Mutations in an antibody Fv modelled against GpW

An arginine on a strand of the GpW protein from Desulfoluna spongiiphila lay where the heavy and light chains of a designed antibody Fv met the target, with an acidic side chain from one and a basic side chain from the other close by. All structures and outcomes here were computed by comparing predicted interfaces, and none was measured.

Target sequence: MAYTQDDLSAVQTAIISLATGKRVVRVMLSSGKTIEYDTAGLKDLKTLRSEIQAELNAAAGKRRFFRTVTSKGL

Starting Fv: VH: EVQLVESGGGLVQPGGSLRLSCEASEITISDNYMNWVRQAPGKGLEWVSIITTRGVTDYADSVKGRFTISRDNSKNTMYLQMNSLRAEDTAVYYCARERGRRGLDFWGQGTLVTVSS VL: QSVLTQPPSVSAAPGQKVTISCSGSSSKVFINGVSWYQQLPGTAPKLLIYDNNKRASGIPDRFSGSKSGTSATLGITGLQTGDEADYYCGTPDPGSIGRVFGGGTKLTVL

In silico complex, binder last:
């Protein structure tokens, strides 16, 4: 499952909306999944944010390793 | 071929009620996110209401407390109960199927609601 | 309040190109993707473009979409008299389960 920066932004927007009084929100992931959340689901939504952030951080680390190796091999 | 057919429109006085129906073929209402969208004469599209596959509902602020979306899965039909109708509710009402980021990919032909003294 | 602004009208001659803009007030307005709908006179709306730039089934490639920041654009090339219609942008409203539409743009083919 490949997440995007747009997925992270969507989840963060949904968290803020619930925290500021919206009764229900939805997250529409780039994969095509759509999930509704209310305040009872806020913990699951924060867990999803952590998963997305961890995947994006890992991808950024792979790009950093690739650039470092390429630079030294010039 | 997917078809959505609205019915139940008509002329009603302010403060009155109507129930709109949207009957689906070739898709199952309960397996899809379903929407009501309206268009006042000579005006643009206005989103009205949604019911999700899990039965979660929401409404435009202009209709909250007056309109109720529901469905009857045995009849493969979605409804819009409209109470306390106002002149500004005069519009063609469409039902539409939503597929997430694909938007509203199937529409009915609409049913006209006229609220007039 | 998510508001999508479109020009009220555009026009061009057959064979020409037009663009129709759709602007939102928030940097996150189009986080859930933009869709475009065509409404021919006297008919229901029809989906043209979804997820910013993907054509719906059966839509010719002279219809295109793009998004940049808070602005989305529908492009139509090789205009035909049959393209004369109202065009609406729409998006799932960020932070809710509802949707919002632009005010619509009337395309006249002269």
């Amino acid at each position: 499952m490949a997440y995007t920066q747009d997925d992270l932004s969507a989840v963060q927007t949904a968290i803020i909306s619930l925290a500021t009084g919206k009764r229900v929100v939805r997250v529409m992931l780039s994969s095509g999944k759509t999930i509704e959340y209310d305040t009872a689901g806020l913990k699951d939504l924060k867990t999803l944010r952590s998963e997305i952030q961890a995947e994006l951080n890992a991808a950024a680390g792979k790009r950093r390793f690739f650039r470092t190796v390429t630079s030294k091999g010039l | 071929e997917v078809q959505l057919v609205e019915s139940g429109g008509g002329l009603v006085q302010p403060g009155g009620s109507l129930r709109l129906s949207c009957e689906a073929s070739e898709i199952t209402i309960s397996d899809n996110y379903m929407n009501w969208v309206r268009q006042a004469p000579g005006k643009g599209l206005e989103w009205v209401s949604i019911i999700t596959t899990r039965g979660v509902t929401d409404y435009a602020d202009s209709v909250k407390g007056r309109f109720t979306i529901s469905r009857d899965n045995s009849k493969n039909t979605m409804y819009l109960q409209m109470n306390s109708l106002r002149a500004e509710d005069t519009a063609v009402y469409y039902c539409a199927r939503e597929r997430g980021r694909r938007g509203l990919d199937f529409w009915g032909q609409g049913t006209l609601v006229t609220v007039s003294s | 309040q998510s508001v999508l602004t479109q020009p009220p009208s555009v026009s061009a001659a057959p064979g020409q190109k037009v663009t129709i803009s759709c602007s939102g007030s928030s940097s996150k307005v189009f986080i859930n993707g933009v869709s475009w709908y065509q409404q021919l006179p006297g008919t229901a709306p029809k989906l043209l473009i979804y997820d910013n730039n993907k054509r719906a089934s059966g839509i010719p490639d002279r219809f295109s979409g793009s998004k940049s920041g808070t602005s989305a654009t529908l492009g139509i090339t090789g205009l035909q008299t049959g393209d004369e219609a109202d065009y609406y942008c729409g998006t799932p409203d960020p932070g809710s389960i509802g949707r919002v539409f632009g005010g619509g743009t009337k395309l006249t083919v002269l």

Binder residues carry H: or L: for the heavy or light chain, and target residues have no prefix. Numbering is sequential along each chain.

At the start, that arginine, R26, formed a salt bridge with H:E98 and lay near L:R99, while L:I97 rested along V24, V25 and R26. CDR-H2 reached R23, V24 and E36. CDR-L1 covered the helical S9 and A10 and joined CDR-H3 and CDR-L3 around M28. Each candidate was made from the best design so far, called the template.

Candidate 1 combined H:T57W and L:R99N, and the direction of predicted binding was steeply downward. In CDR-H2, H:T57 had made a backbone hydrogen bond to R23, and in CDR-L3, L:R99 had held a positive charge beside R26. The variant could not be placed reliably on the target, and the old contacts did not explain why.

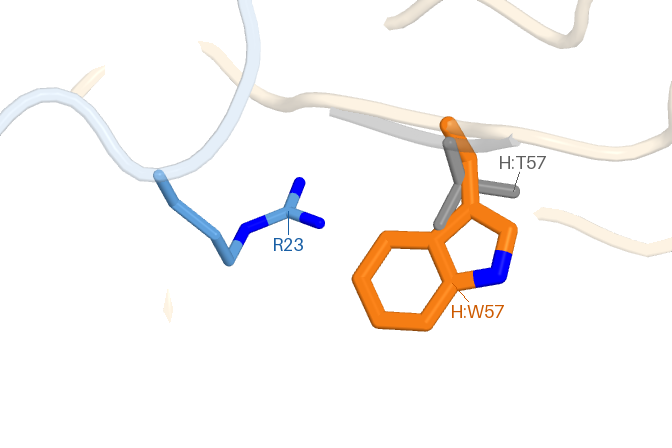
H:T57W overlaid on the template's pose near R23, with the old side chain gray, the new one orange and the target blue. The close-ups each come from a single predicted structure, whose polar contacts are dashed; the discussion ignores those that don't recur across predictions.

With H:V56S and L:N32F in place in candidate 2, predicted binding rose sharply. In CDR-L1, L:N32 had touched only M28, whereas the phenylalanine spanned A10, V27 and M28, a nonpolar patch that plausibly suited an aromatic ring. In CDR-H2, H:S56 kept the contact with V24 and added a hydrogen bond to E36. H:T52 also gained one to E36, although the H:R54 salt bridge to E36 and the H:T57 bond to R23 were lost. Neither mutation could be credited alone, and both entered the template.

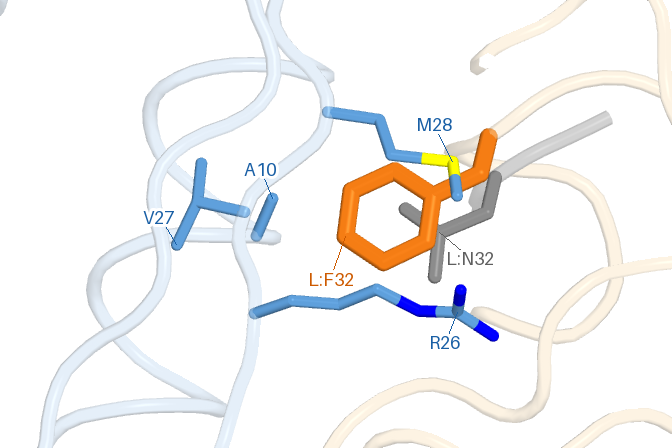
L:N32F with target residues A10, R26, V27 and M28.

After L:I31K and L:G98W, the modelled interface of candidate 3 was plausibly much less stable. L:I31 had lain against D6, S9 and A10 on the helix, and L:G98 in CDR-L3 had made a backbone hydrogen bond to R26. No dependable binding arrangement emerged. The lysine may have fitted the helix poorly, or the rigid indole may have crowded the loop.

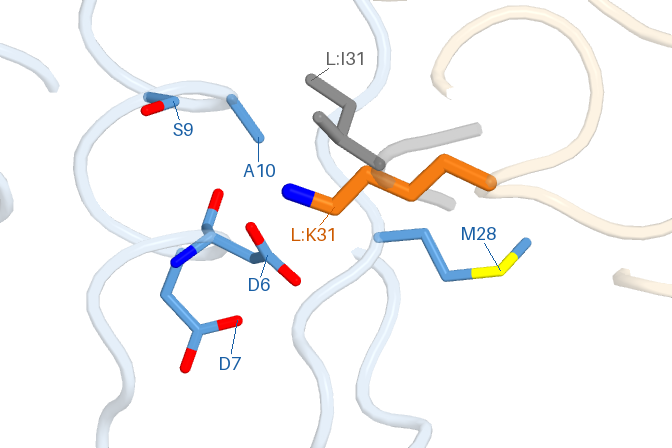
L:I31K with D6, D7, S9, A10 and M28.

Candidate 4, the H:I50M and L:G98L variant, was predicted to bind less tightly than the template. Position H:50 in CDR-H2 only grazed R26 with either side chain. L:L98 also made little contact with R26 and lacked the glycine's backbone hydrogen bond, a possible cause of the decline.

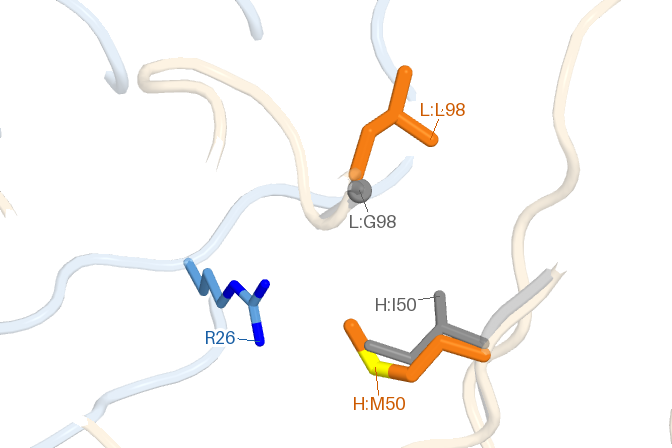
L:G98L and H:I50M around R26.

Candidate 5 carried H:R54N and L:F32W, and its computed affinity decreased greatly. H:R54 had leaned on E36, and L:F32 had covered A10, V27 and M28. The new contacts were too uncertain to read. Asparagine has less reach than arginine and tryptophan needs more room than phenylalanine, so either could have disturbed the fit.

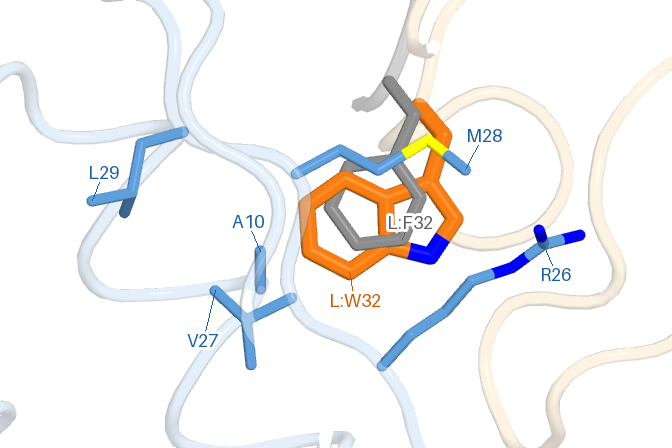
L:F32W with A10 and the strand from R26 to L29.

For candidate 6, carrying H:R101M and L:I31T, predicted association was strongly disfavored relative to the template. H:R101 in CDR-H3 had lain against M28 and hydrogen bonded to the backbone of M28 and L29, bonds that a methionine side chain cannot donate. Threonine offered the helix less nonpolar surface than isoleucine. Both explanations remained guesses, since the Fv found no convincing placement.

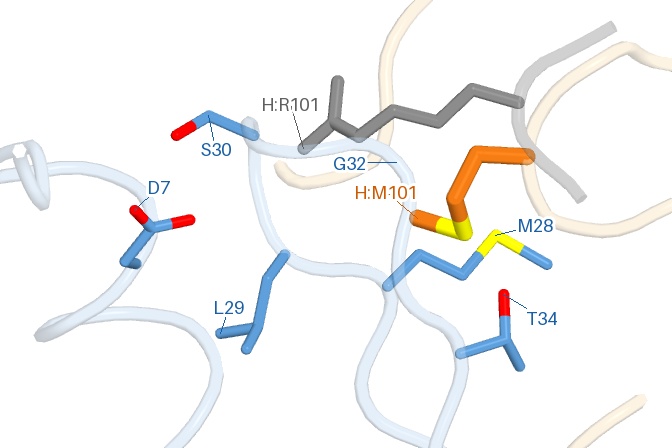
H:R101M overlaid on the template's pose near M28, L29, S30 and T34.

Candidate 7 brought together H:T57W, L:I31L and L:A56P, and predicted binding moved upward. H:T57 had no lasting target contact in the template, but the tryptophan rested against R23 and recovered the backbone hydrogen bond to it. An indole offers a broad face to an arginine, which may have helped. L:L31 touched D6, S9 and A10 as isoleucine had, and position L:56 in CDR-L2 stayed out of steady contact. All three were carried forward, including the tryptophan that had been discarded with candidate 1.

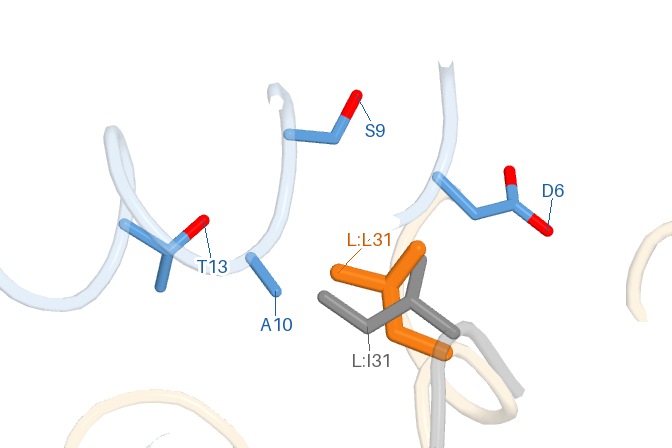
L:I31L with D6, S9, A10 and T13.

With L:L31I, L:P92A and L:G98R in place in candidate 8, predicted binding fell steeply. The original residues had contacted the helix, M28 and R26 respectively, and the new complex was poorly defined. Isoleucine had already served at L:31, so suspicion fell more on CDR-L3, where replacing both a proline and a glycine could have reshaped the loop.

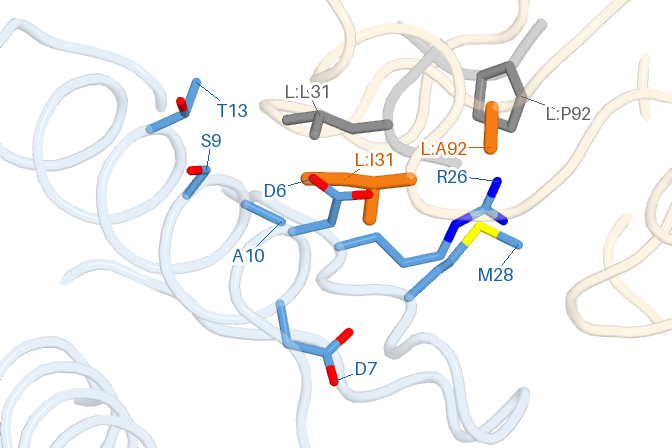
L:L31I and L:P92A with D6, S9, A10, R26 and M28.

The computed interface of candidate 9, after H:G100D, H:R101D and L:L31N, was plausibly far less stable. H:G100 had only skimmed M28 and T34, while H:R101 had bonded to the backbone of M28 and L29. Aspartate side chains cannot stand in as donors to backbone carbonyls, and asparagine made the helix-facing L:31 polar. No trustworthy structure was available to separate these effects.

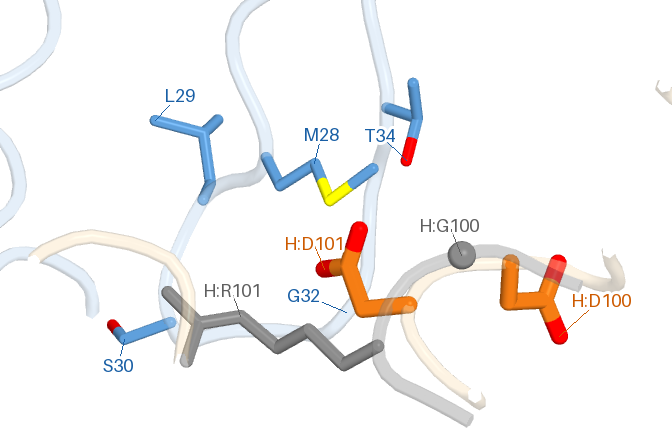
H:G100D and H:R101D overlaid on the template's pose near M28, L29, S30, G32 and T34.

Candidate 10, with H:R54K, L:L31G and L:F32N, was expected to form a much looser complex than the template. H:K54 still touched E36 but lost the hydrogen bond to its backbone. L:G31 scarcely reached D6 and A10, and L:N32 kept M28 while giving up A10 and V27. H:R101 also lost its bond to L29. New contacts elsewhere, including a salt bridge from L:K67 to D6, apparently could not make up for the thinner packing and missing bonds.

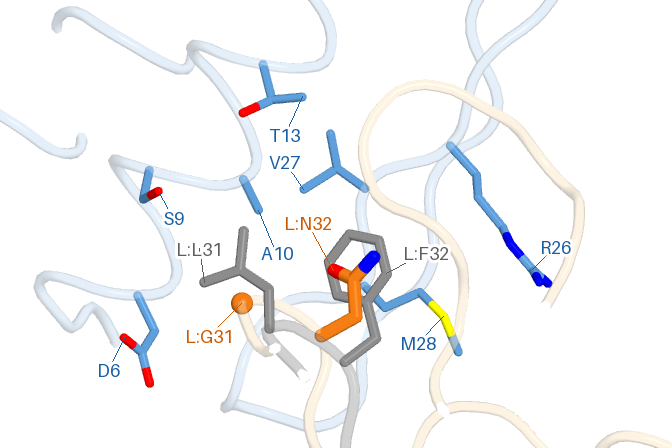
L:F32N and L:L31G with D6, S9, A10, V27 and M28.

Candidate 11 carried L:L31I and L:R99N, and its predicted affinity was roughly maintained. Isoleucine met the same helix residues as leucine. L:N99 removed the positive charge beside R26 but hardly touched that residue. H:Y33 gained contact with R26, while H:R101 stopped packing against M28. These shifts may have cancelled out, and the template was kept.

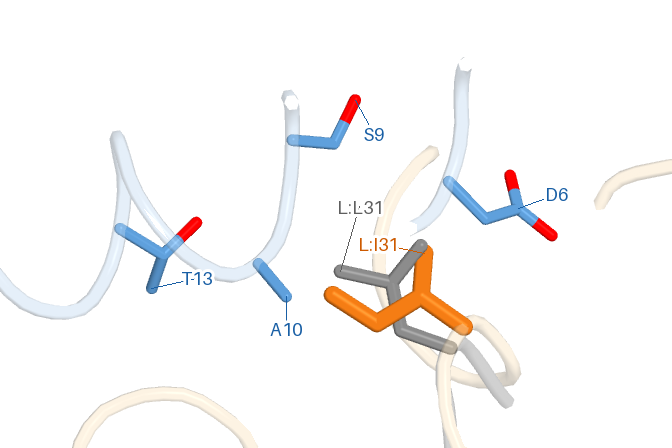
L:L31I with D6, S9, A10 and T13.

For candidate 12, carrying H:T52L, L:F32W and L:R99G, modelled association was heavily disfavored. Leucine at H:52 still touched E36 but had no hydroxyl to bond with it, and the H:S56 bond to E36 disappeared too. L:G99 made no stable contact, and the nearby L:S96 and L:G98 lost their backbone bonds to R26. Since L:W32 retained A10, V27 and M28, the missing hydrogen bonds offered the more visible explanation, though no mutation was isolated.

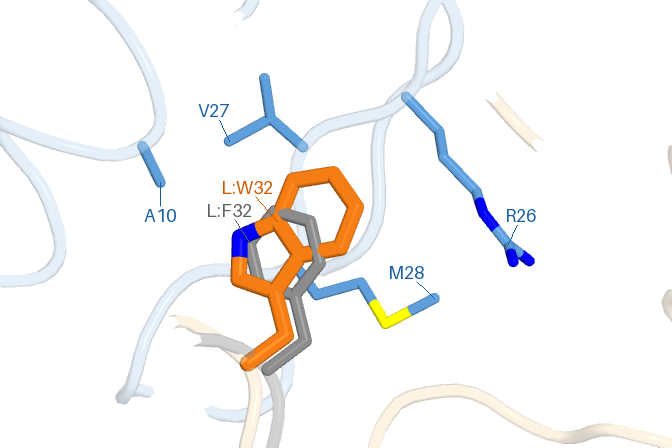
L:F32W with A10, R26, V27 and M28.

Candidate 13 combined H:W57I, L:K28N and L:P92A, and predicted binding turned sharply downward. The mutations removed the indole from beside R23 and the proline ring from beside M28, whereas L:K28 in CDR-L1 had only brushed T13. The variant's position on the target was uncertain. L:P92A had now appeared in two large losses, which suggested a role for the proline without proving one.

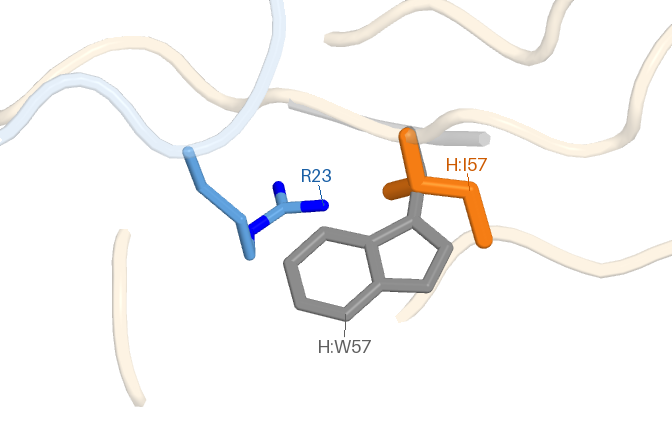
H:W57I overlaid on the template's pose beside R23.

With L:F32R, L:S96Y and L:G98S in place in candidate 14, computed binding fell a long way. Arginine put a charge where phenylalanine had covered the nonpolar patch. L:S96 and L:G98 had both held R26 through their backbones, so new side chains there might have altered the loop shape those bonds required. The modelled complex was too doubtful to confirm either idea.

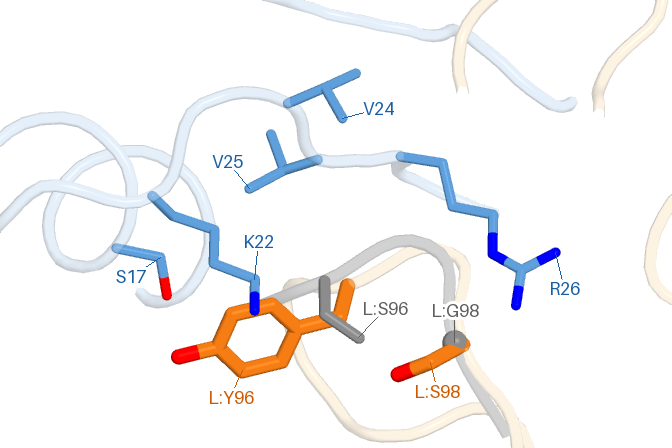
L:S96Y and L:G98S overlaid on the template's pose near S17, K22, V24, V25 and R26.

After L:K28N and L:L31I, the predicted interface of candidate 15 was plausibly about as stable as before. L:N28 turned a glancing contact with T13 into a hydrogen bond, and L:I31 kept D6, S9 and A10. A new hydrogen bond often gains little because it replaces one to water, which may have applied here. Neither mutation was kept.

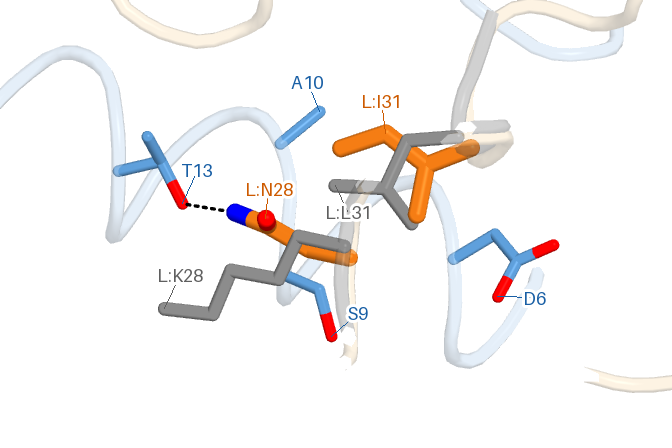
L:L31I and L:K28N with D6, S9, A10 and T13.

Candidate 16, the L:G98R and L:R99N variant, was predicted to bind more tightly than the template. L:N99 now hydrogen bonded to R26, replacing a likely repulsion with a polar partner. L:R98 preserved the backbone bond to R26, although its charge lay near K22. That lysine lost both a salt bridge with H:D58 and a like-charged neighbor in H:K64. Each mutation had appeared earlier in other combinations without a gain, so the benefit may have depended on the pairing. Both entered the template.

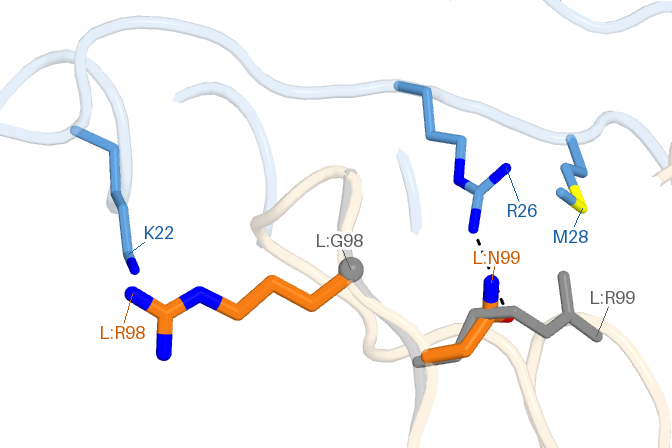
L:G98R and L:R99N with K22, R26 and M28.

Candidate 17 carried L:L31H and L:S96K, and its expected affinity decreased greatly. Histidine put a polar ring where leucine had met the helix. L:S96 had bonded backbone to backbone with R26, and lysine added positive charge near an already basic stretch of the target. Either could have been costly, but the new contacts could not be established.

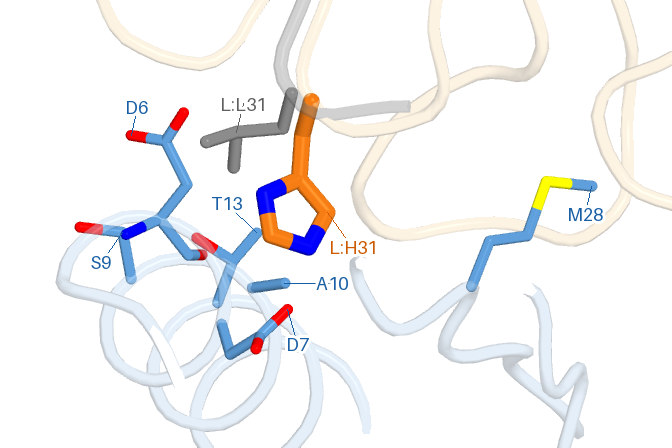
L:L31H overlaid on the template's pose near D6, S9, A10 and T13.

For candidate 18, carrying L:L31I, L:F32S and L:N99I, predicted association was strongly disfavored relative to the template. No reliable arrangement was found. Isoleucine had been tolerated at L:31, leaving two likelier causes: serine was probably too small to cover A10, V27 and M28, and the isoleucine side chain at L:99 could not hydrogen bond to R26.

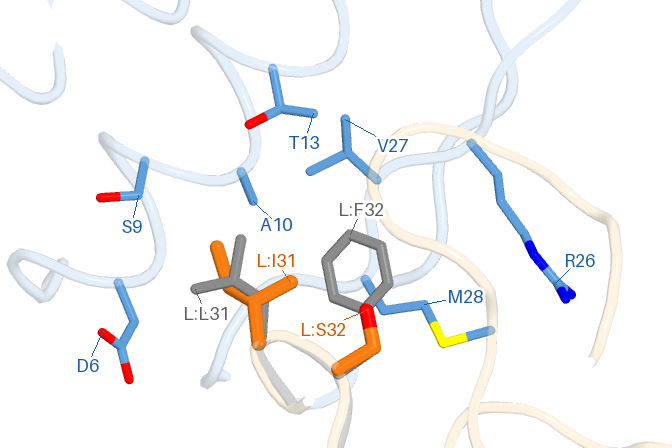
L:L31I and L:F32S with D6, S9, A10, V27 and M28.

The best design overall was candidate 16, which had a confidently modelled interface and was predicted to bind far better than the starting Fv. It carried H:V56S, H:T57W, L:I31L, L:N32F, L:A56P, L:G98R and L:R99N.

Final Fv: VH: EVQLVESGGGLVQPGGSLRLSCEASEITISDNYMNWVRQAPGKGLEWVSIITTRGSWDYADSVKGRFTISRDNSKNTMYLQMNSLRAEDTAVYYCARERGRRGLDFWGQGTLVTVSS VL: QSVLTQPPSVSAAPGQKVTISCSGSSSKVFLFGVSWYQQLPGTAPKLLIYDNNKRPSGIPDRFSGSKSGTSATLGITGLQTGDEADYYCGTPDPGSIRNVFGGGTKLTVL

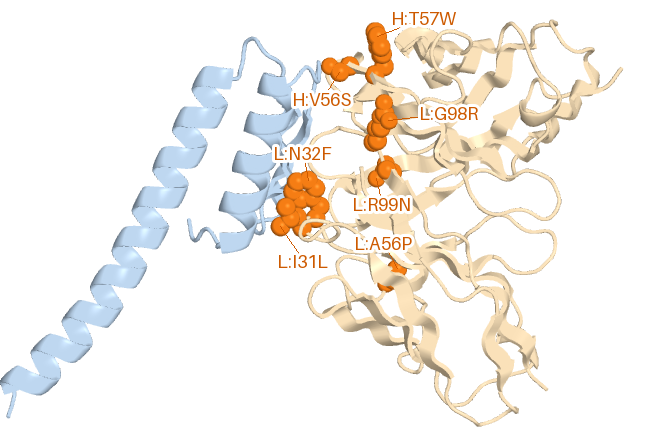
The final complex, with the target pale blue, the binder pale orange and the side chains that differ from the start shown as orange spheres.

Against GpW, the predictions favored nonpolar packing from CDR-L1, with phenylalanine at L:32 over A10, V27 and M28, and leucine or isoleucine at L:31 along the helix. Around R26 they favored an acidic partner at H:E98, a neutral hydrogen bonding residue at L:N99 alongside L:R98, and backbone bonds from L:S96, L:I97 and L:R98, with L:I97 lying along the strand. The preferred design offered E36 small hydroxyl side chains at H:T52 and H:S56, paired H:R54 with D38, and set an aromatic ring at H:W57 against R23. It also kept L:P92 on M28 and H:R101 as a donor to the backbone of M28 and L29.

The predictions disfavored candidates that put small, polar or charged residues at L:31 or L:32, enlarged L:32 to tryptophan, replaced L:P92, H:R54 or H:R101, or gave up hydrogen bonds to E36 and R26. Because every candidate changed more than one residue, these preferences applied to combinations, and they were best supported at L:31 and L:32, where the pattern recurred most often.